# Mutations in an antibody Fv against a heavy-metal-associated domain-containing protein

Target sequence: MEQTISVEGMTCDHCEKSVKDALQELPGVNNVEVTSNPGKAVVDFDNAKVTLADLEKAIAEAGYTPMIDTNM

Starting Fv, numbered sequentially along each chain: VH: EVQLLESGGGLVQPGGSLRLSCAASGFNFDYVWFAWVRQAPGKGLEWVSRITLKGKSKHYADSVKGRFTISRDNSKNTLYLQMNSLRAEDTAVYYCAGFRFIFSGESVVRSQFGLDHWGQGTLVTVSS VL: DIQMTQSPSSLSASVGDRVTITCRASQSISDQLAWYQQKPGKAPKLLIYKASNLHTGVPSRFSGSGSGTEFSLTISGLQPDDFATYYCQQSYNPPSTFGQGTKVEIK

Structure prediction before any mutation:
Amino acid sequence: MEQTISVEGMTCDHCEKSVKDALQELPGVNNVEVTSNPGKAVVDFDNAKVTLADLEKAIAEAGYTPMIDTNM
Amino acid sequence: EVQLLESGGGLVQPGGSLRLSCAASGFNFDYVWFAWVRQAPGKGLEWVSRITLKGKSKHYADSVKGRFTISRDNSKNTLYLQMNSLRAEDTAVYYCAGFRFIFSGESVVRSQFGLDHWGQGTLVTVSS
Amino acid sequence: DIQMTQSPSSLSASVGDRVTITCRASQSISDQLAWYQQKPGKAPKLLIYKASNLHTGVPSRFSGSGSGTEFSLTISGLQPDDFATYYCQQSYNPPSTFGQGTKVEIK
């Protein structure tokens, strides 16, 4: 299962690695691609083991803001 | 019903130490980044430190780095600030404040993206 | 560090006036700006988050706008309860920083 999460606060050279590492350490995450400007993470994961909320919490725990899906 | 209550302020000599506590109730402590924000008498707000949901990431203002330590005990719903090597310029009212998150699958929105919960502050005076 | 500069530092206004406070960031902060109101002896109170979103319970006479480096808080139809000091805050890049404050006084 693949999901794109918008991520705010990635303003440094090491921010992409920090987000990538935080997501990869979760059980059930298979692949992570992180970019900045605009900040986002594309995550391939096993939804039976890890939820979208878990991915968002990991980003928040790393010190970055996952974007809440709005009516856009 | 949401409450943040700071304690531990007081008068201390330069070079001394204090530990501030912030007791929280009325909300899910686990979904909140906490910050300490201080305000010197007659001055503006100064961000001091921030701690993530489980404490894996911590950040400090340069003015306090190496002297202050933020921590949290989620089992006790309590945030801490250990202040060492205190200086006259650390004199301020210290506020704890919460930045609440809403995560996917939690469709009932109860908080905002900002420091939406603040305590009333505790005064720290550093004077010889 | 990202510097936040508020303008004006203070202003005098009458009840019913429209007032605008600006906040400029030293580099782009996207929309990661919040506005706070503080009265003497009280903790700050969140008004606006993500540049333009009203926090729950804040009167609709408050509005925020801007993105990137320039932001404003507007109070349309100033009320006696609105005489306070206002602060902007960026949370885009640590360390988070506040503007120096804008004091709104009764004329």

All structures and binding effects described here are computed rather than measured.

## Heavy Phe113→Gln / light Asn93→Ser

Heavy Phe113→Gln / light Asn93→Ser: no predicted change in binding. Heavy Phe113, in CDR-H3, has no stable contact, and glutamine only grazes target Glu8, Thr65 and Met67. In CDR-L3, serine still rests against target Thr11 but loses asparagine's hydrogen bond to it, suggesting that this bond is dispensable. The starting design is retained.

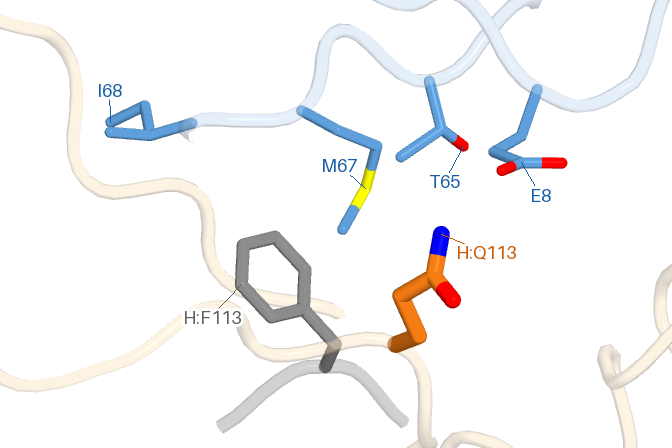
Heavy Phe113→Gln near target Glu8, Thr65, Met67 and Ile68, with the old side chain gray, the new one orange and target residues blue. Dashes in these pictures mark polar contacts in a single prediction; the text goes by what most predictions agree on, which may be fewer bonds.

## Heavy Leu53→Phe

The expectation is that heavy Leu53→Phe strengthens binding. This CDR-H2 position keeps its packing on target Ala60 and its backbone hydrogen bond to Glu61, and now packs against Glu61 too. The broader ring plausibly covers the helix better, outweighing the loss of hydrogen bonds to target Lys57 and Glu8 and a salt bridge to Glu8. This becomes the best design so far.

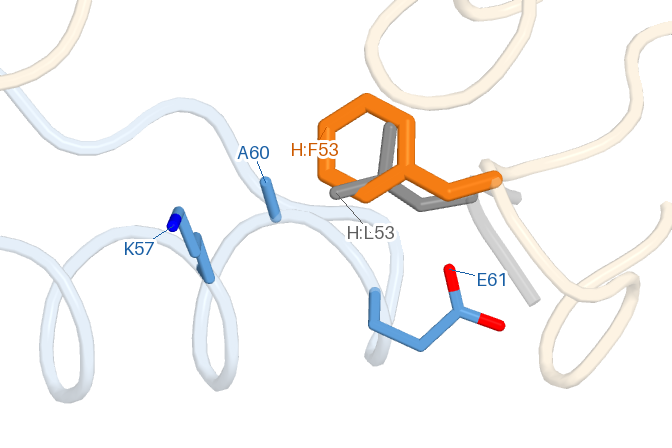
Heavy Leu53→Phe beside target Lys57, Ala60 and Glu61.

## Heavy Phe103→Tyr / Phe113→Leu

Heavy Phe103→Tyr / Phe113→Leu is predicted to weaken binding. In CDR-H3, tyrosine preserves phenylalanine's packing on target Ala53, Glu56 and Lys57. Heavy Phe113, however, now lies against target Thr65 and Met67, which leucine fails to hold, and heavy Ser104 leaves target Leu52. Lost packing may explain the decline, although either mutation could be responsible.

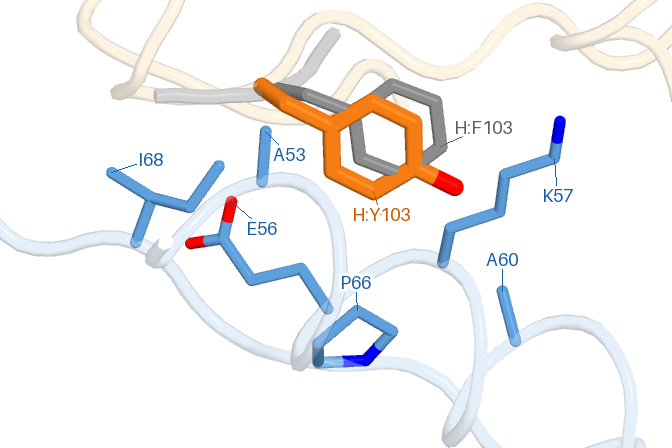
Heavy Phe103→Tyr with target Ala53, Glu56, Lys57, Ala60, Pro66 and Ile68.

## Heavy Phe103→Gln

Heavy Phe103→Gln: a worse binder in the prediction. Where the ring lies across target Ala53, Glu56 and Lys57, glutamine merely brushes Ala53. The Fv shifts, and heavy Ser104 loses its contacts with target Leu52 and Glu56, while heavy Ser57 meets target Ala62. A flexible amide seems a poor substitute for a flat hydrophobic surface.

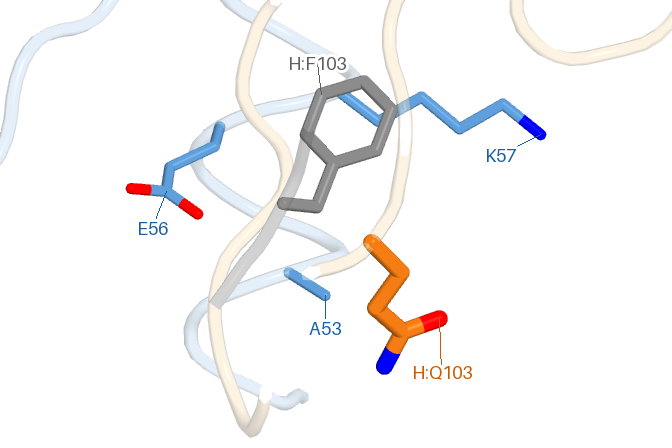
Heavy Phe103→Gln beside target Ala53, Glu56 and Lys57.

## Heavy Gly55→Asn / Phe101→Tyr / light Asn93→Asp

The expectation is that heavy Gly55→Asn / Phe101→Tyr / light Asn93→Asp greatly weakens binding. Beforehand, the heavy Gly55 backbone bonds to target Glu61, heavy Phe101 packs on target Ala60 and Pro66, and light Asn93 meets target Thr11. Afterwards, the Fv cannot be placed reliably. Loop strain, a buried hydroxyl or the added charge could each contribute, but the cause is unresolved.

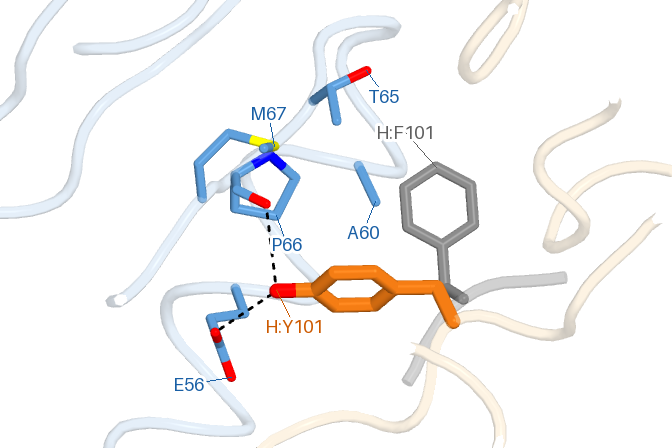
Heavy Phe101→Tyr with target Glu56, Ala60, Thr65, Pro66 and Met67.

## Heavy Phe103→Glu

Heavy Phe103→Glu is predicted to weaken binding to the target. Like glutamine, glutamate trades the ring's packing for a marginal contact with target Ala53, and the Fv moves. Heavy Val108 gains a backbone bond to target Glu56, but heavy Ser104 and Phe53 lose contacts. Since neutral glutamine also fares worse, the missing ring is a likelier explanation than charge alone.

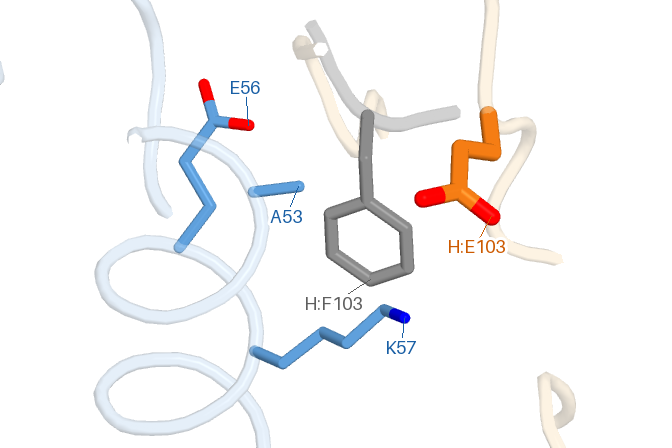
Heavy Phe103→Glu beside target Ala53, Glu56 and Lys57.

## Heavy Tyr31→Phe / light Tyr92→Asn

Heavy Tyr31→Phe / light Tyr92→Asn: essentially no change in modelled binding. Either ring at this CDR-H1 position packs on target Lys57, so the hydroxyl appears unnecessary. Light position 92 only skims target Glu8 and Gly9, before and after. The pair is not retained.

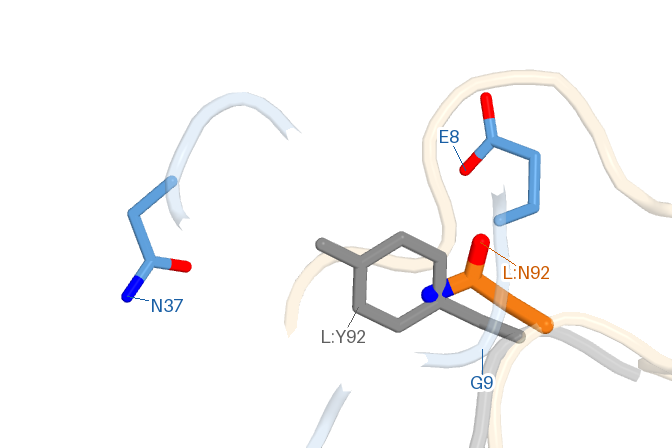
Light Tyr92→Asn near target Glu8, Gly9 and Asn37.

## Heavy Arg110→Glu / light Tyr92→Leu

The expectation is that heavy Arg110→Glu / light Tyr92→Leu leaves binding about the same. The charge reversal in CDR-H3 removes only a glancing contact with target Ile68, while leucine, like tyrosine, scarcely reaches target Glu8 and Gly9. Both positions seem peripheral in this design, and neither mutation is kept.

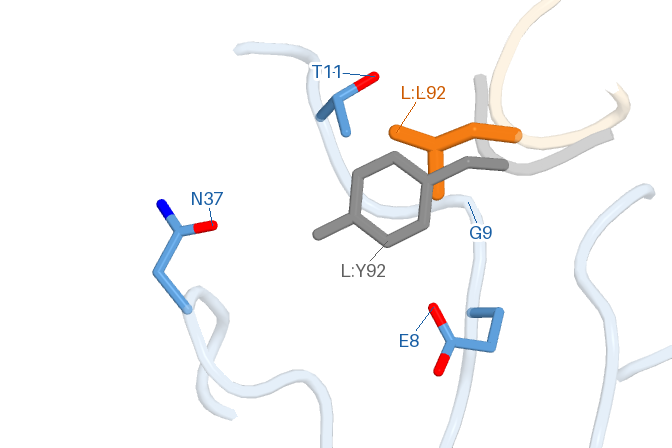
Light Tyr92→Leu near target Glu8, Gly9, Thr11 and Asn37.

## Heavy Phe34→Met / light Pro94→Gln / Pro95→Val

Heavy Phe34→Met / light Pro94→Gln / Pro95→Val is predicted to strengthen binding. None of the original residues holds the target, nor do the new methionine and valine. Light Gln94, however, hydrogen-bonds to the backbone of target Gly63 and packs on Tyr64, while light Tyr92 settles against target Thr11. Replacing the prolines may let CDR-L3 present a polar group to this loop, though no mutation is isolated. All three are carried forward.

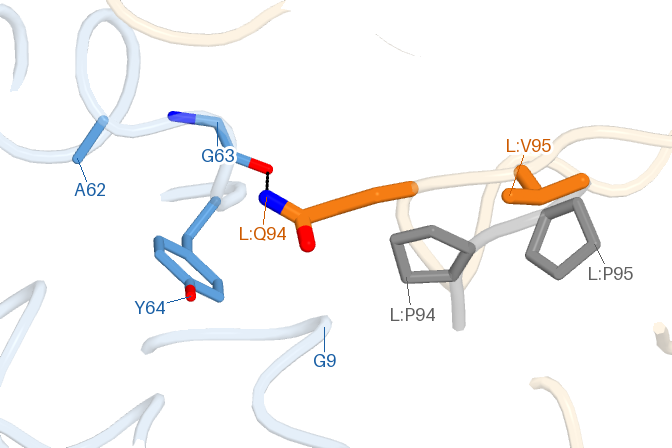
Light Pro94→Gln / Pro95→Val with target Gly9, Ala62, Gly63 and Tyr64.

## Heavy Ser57→Asn

Heavy Ser57→Asn: a weaker predicted binder. Serine sits loosely beside target Glu61, Ala62 and Gly63, whereas asparagine bonds to the Ala62 backbone and packs on Ala62 and Gly63. Meanwhile, heavy Phe53 loses its packing on target Glu61. The larger side chain may therefore gain its contacts by disturbing the rest of CDR-H2.

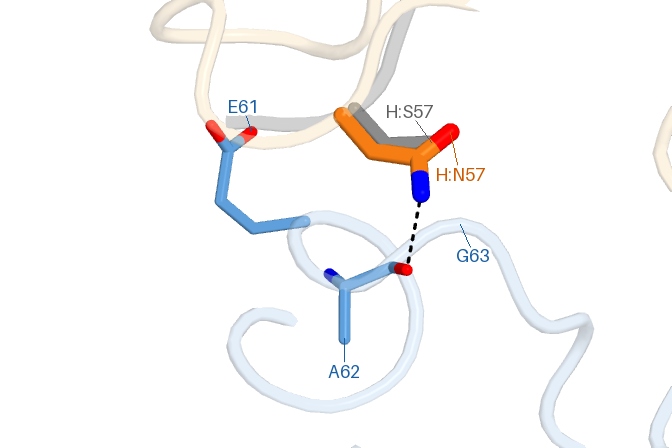
Heavy Ser57→Asn beside target Glu61, Ala62 and Gly63.

## Heavy Lys54→His

The expectation is that heavy Lys54→His leaves binding roughly unchanged. Both residues pack on target Glu61 and bond to it through their backbone, so a full positive charge appears unnecessary here. Lysine is retained.

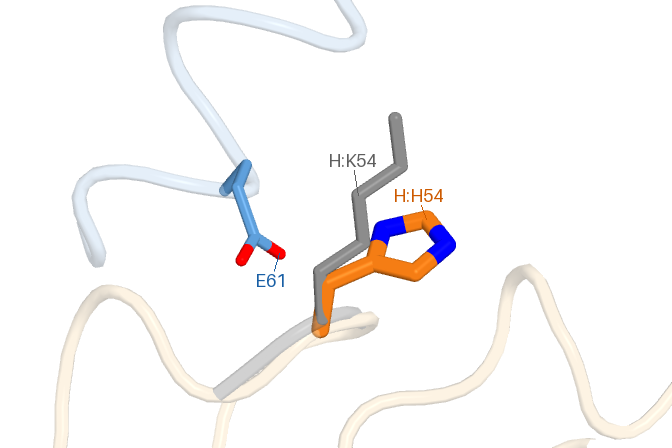
Heavy Lys54→His beside target Glu61.

## Heavy Val108→Leu / Ser111→Thr

Heavy Val108→Leu / Ser111→Thr is predicted to strengthen binding to the target. Neither original CDR-H3 residue makes a lasting contact. Leucine packs on target Glu56, Pro66 and Ile68 and bonds to Glu56 through its backbone, while threonine grazes target Thr65 through Ile68. Heavy Glu106 also reaches target Thr51. Leucine's longer hydrophobic side chain is a plausible contributor, but the gain belongs to the pair, which enters the best design so far.

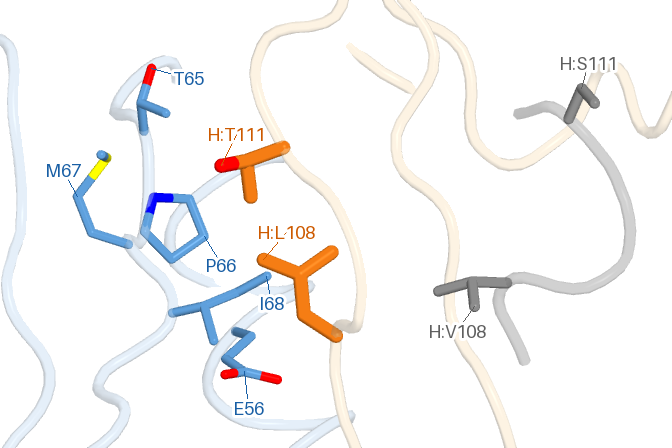
Heavy Val108→Leu / Ser111→Thr with target Glu56, Thr65, Pro66, Met67 and Ile68, the old binder overlaid on the new pose.

## Heavy Tyr31→Asn / Ser57→Thr / Gln112→Tyr

Heavy Tyr31→Asn / Ser57→Thr / Gln112→Tyr: a worse binder, as computed. Asparagine gives up most of the ring's contact with target Lys57. Threonine bonds to the backbone of target Glu61 and Ala62, and tyrosine brings the previously unengaged position 112 onto target Thr65 and Met67. The Fv shifts, however, rearranging heavy Phe103 and removing heavy Phe53's packing on target Glu61 and heavy Glu106's on target Thr51. The added contacts apparently do not compensate.

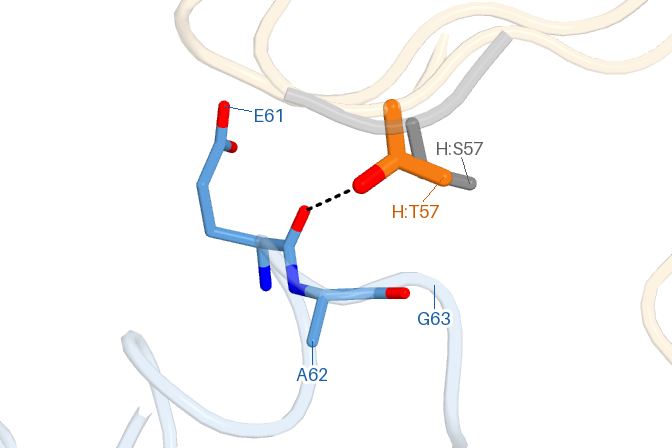
Heavy Ser57→Thr beside target Glu61, Ala62 and Gly63.

## Heavy Ser107→Thr / light Tyr92→Trp

The expectation is that heavy Ser107→Thr / light Tyr92→Trp weakens binding. Heavy position 107 stays at the fringe of target Leu52, Ala53 and Glu56, and tryptophan packs on target Thr11 as tyrosine does. These local contacts do not explain the decline, although heavy Phe53 again loses its packing on target Glu61.

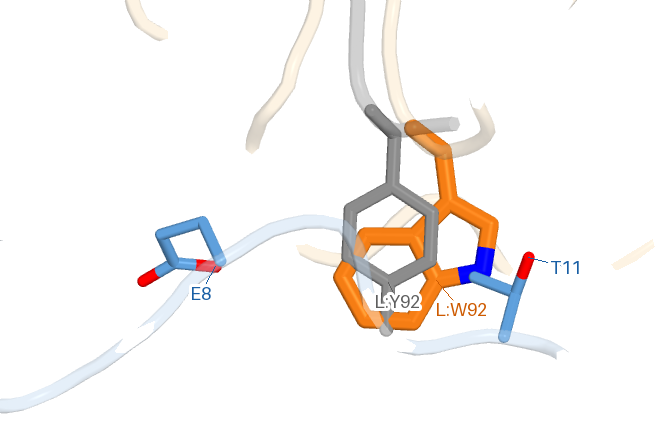
Light Tyr92→Trp near target Glu8 and Thr11.

## Heavy Phe101→Met / light Gln94→His

Heavy Phe101→Met / light Gln94→His is predicted to weaken binding greatly. Methionine still packs on target Ala60. Histidine keeps glutamine's contacts with target Gly63 and Tyr64 but lacks its bond to the Ala62 backbone. Light Lys50 gains packing on target Met67, while heavy Phe53 and Glu106 lose theirs on target Glu61 and Thr51. These modest differences only partly account for so large a decline.

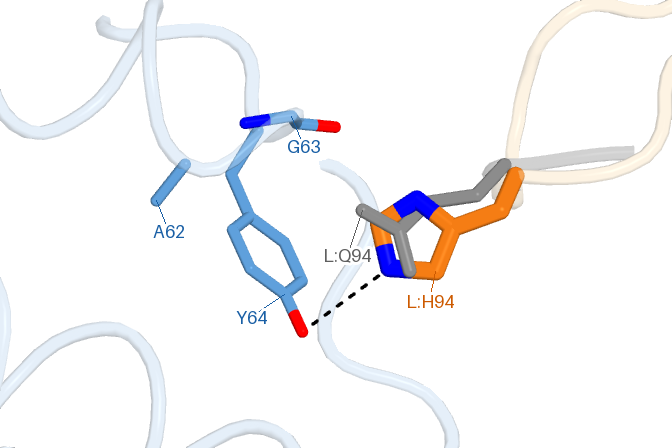
Light Gln94→His beside target Ala62, Gly63 and Tyr64.

## The final design and the target's preferences

The best design overall combines heavy Phe34→Met / Leu53→Phe / Val108→Leu / Ser111→Thr with light Pro94→Gln / Pro95→Val. Its predicted binding is far better than that of the starting Fv, and its interface is modelled with moderate confidence.

Final sequence: VH: EVQLLESGGGLVQPGGSLRLSCAASGFNFDYVWMAWVRQAPGKGLEWVSRITFKGKSKHYADSVKGRFTISRDNSKNTLYLQMNSLRAEDTAVYYCAGFRFIFSGESLVRTQFGLDHWGQGTLVTVSS VL: DIQMTQSPSSLSASVGDRVTITCRASQSISDQLAWYQQKPGKAPKLLIYKASNLHTGVPSRFSGSGSGTEFSLTISGLQPDDFATYYCQQSYNQVSTFGQGTKVEIK

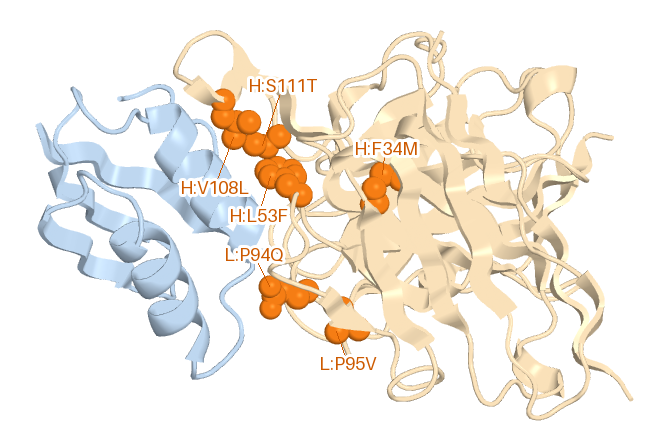
The final complex, with the target pale blue, the binder pale orange and side chains that differ from the start as orange spheres.

The predictions favor a binder that covers the target helix from Ala53 to Glu61 with hydrophobic side chains, particularly phenylalanine at heavy 53 and 103. Less directly, they support a ring at heavy 31, phenylalanine at heavy 101 and leucine at heavy 108, where it reaches target Pro66 and Ile68.

Polar contacts center on target Glu61, held by heavy residues 52 to 56 largely through their backbone, which may explain why heavy 54 accepts lysine or histidine. Heavy Trp33, bonded to the target Ala60 backbone, and heavy Lys56, paired with target Glu25, remain untested. Glutamine at light 94 appears well suited to the backbone of target Ala62 and Gly63.

The predictions disfavor glutamine or glutamate at heavy 103 and enlargement of heavy Ser57, and they counsel caution at heavy 101, although it never changes alone. Above all, they favor preserving heavy Phe53's packing on target Glu61, since its loss repeatedly accompanies weaker modelled binding, even when new hydrogen bonds form nearby.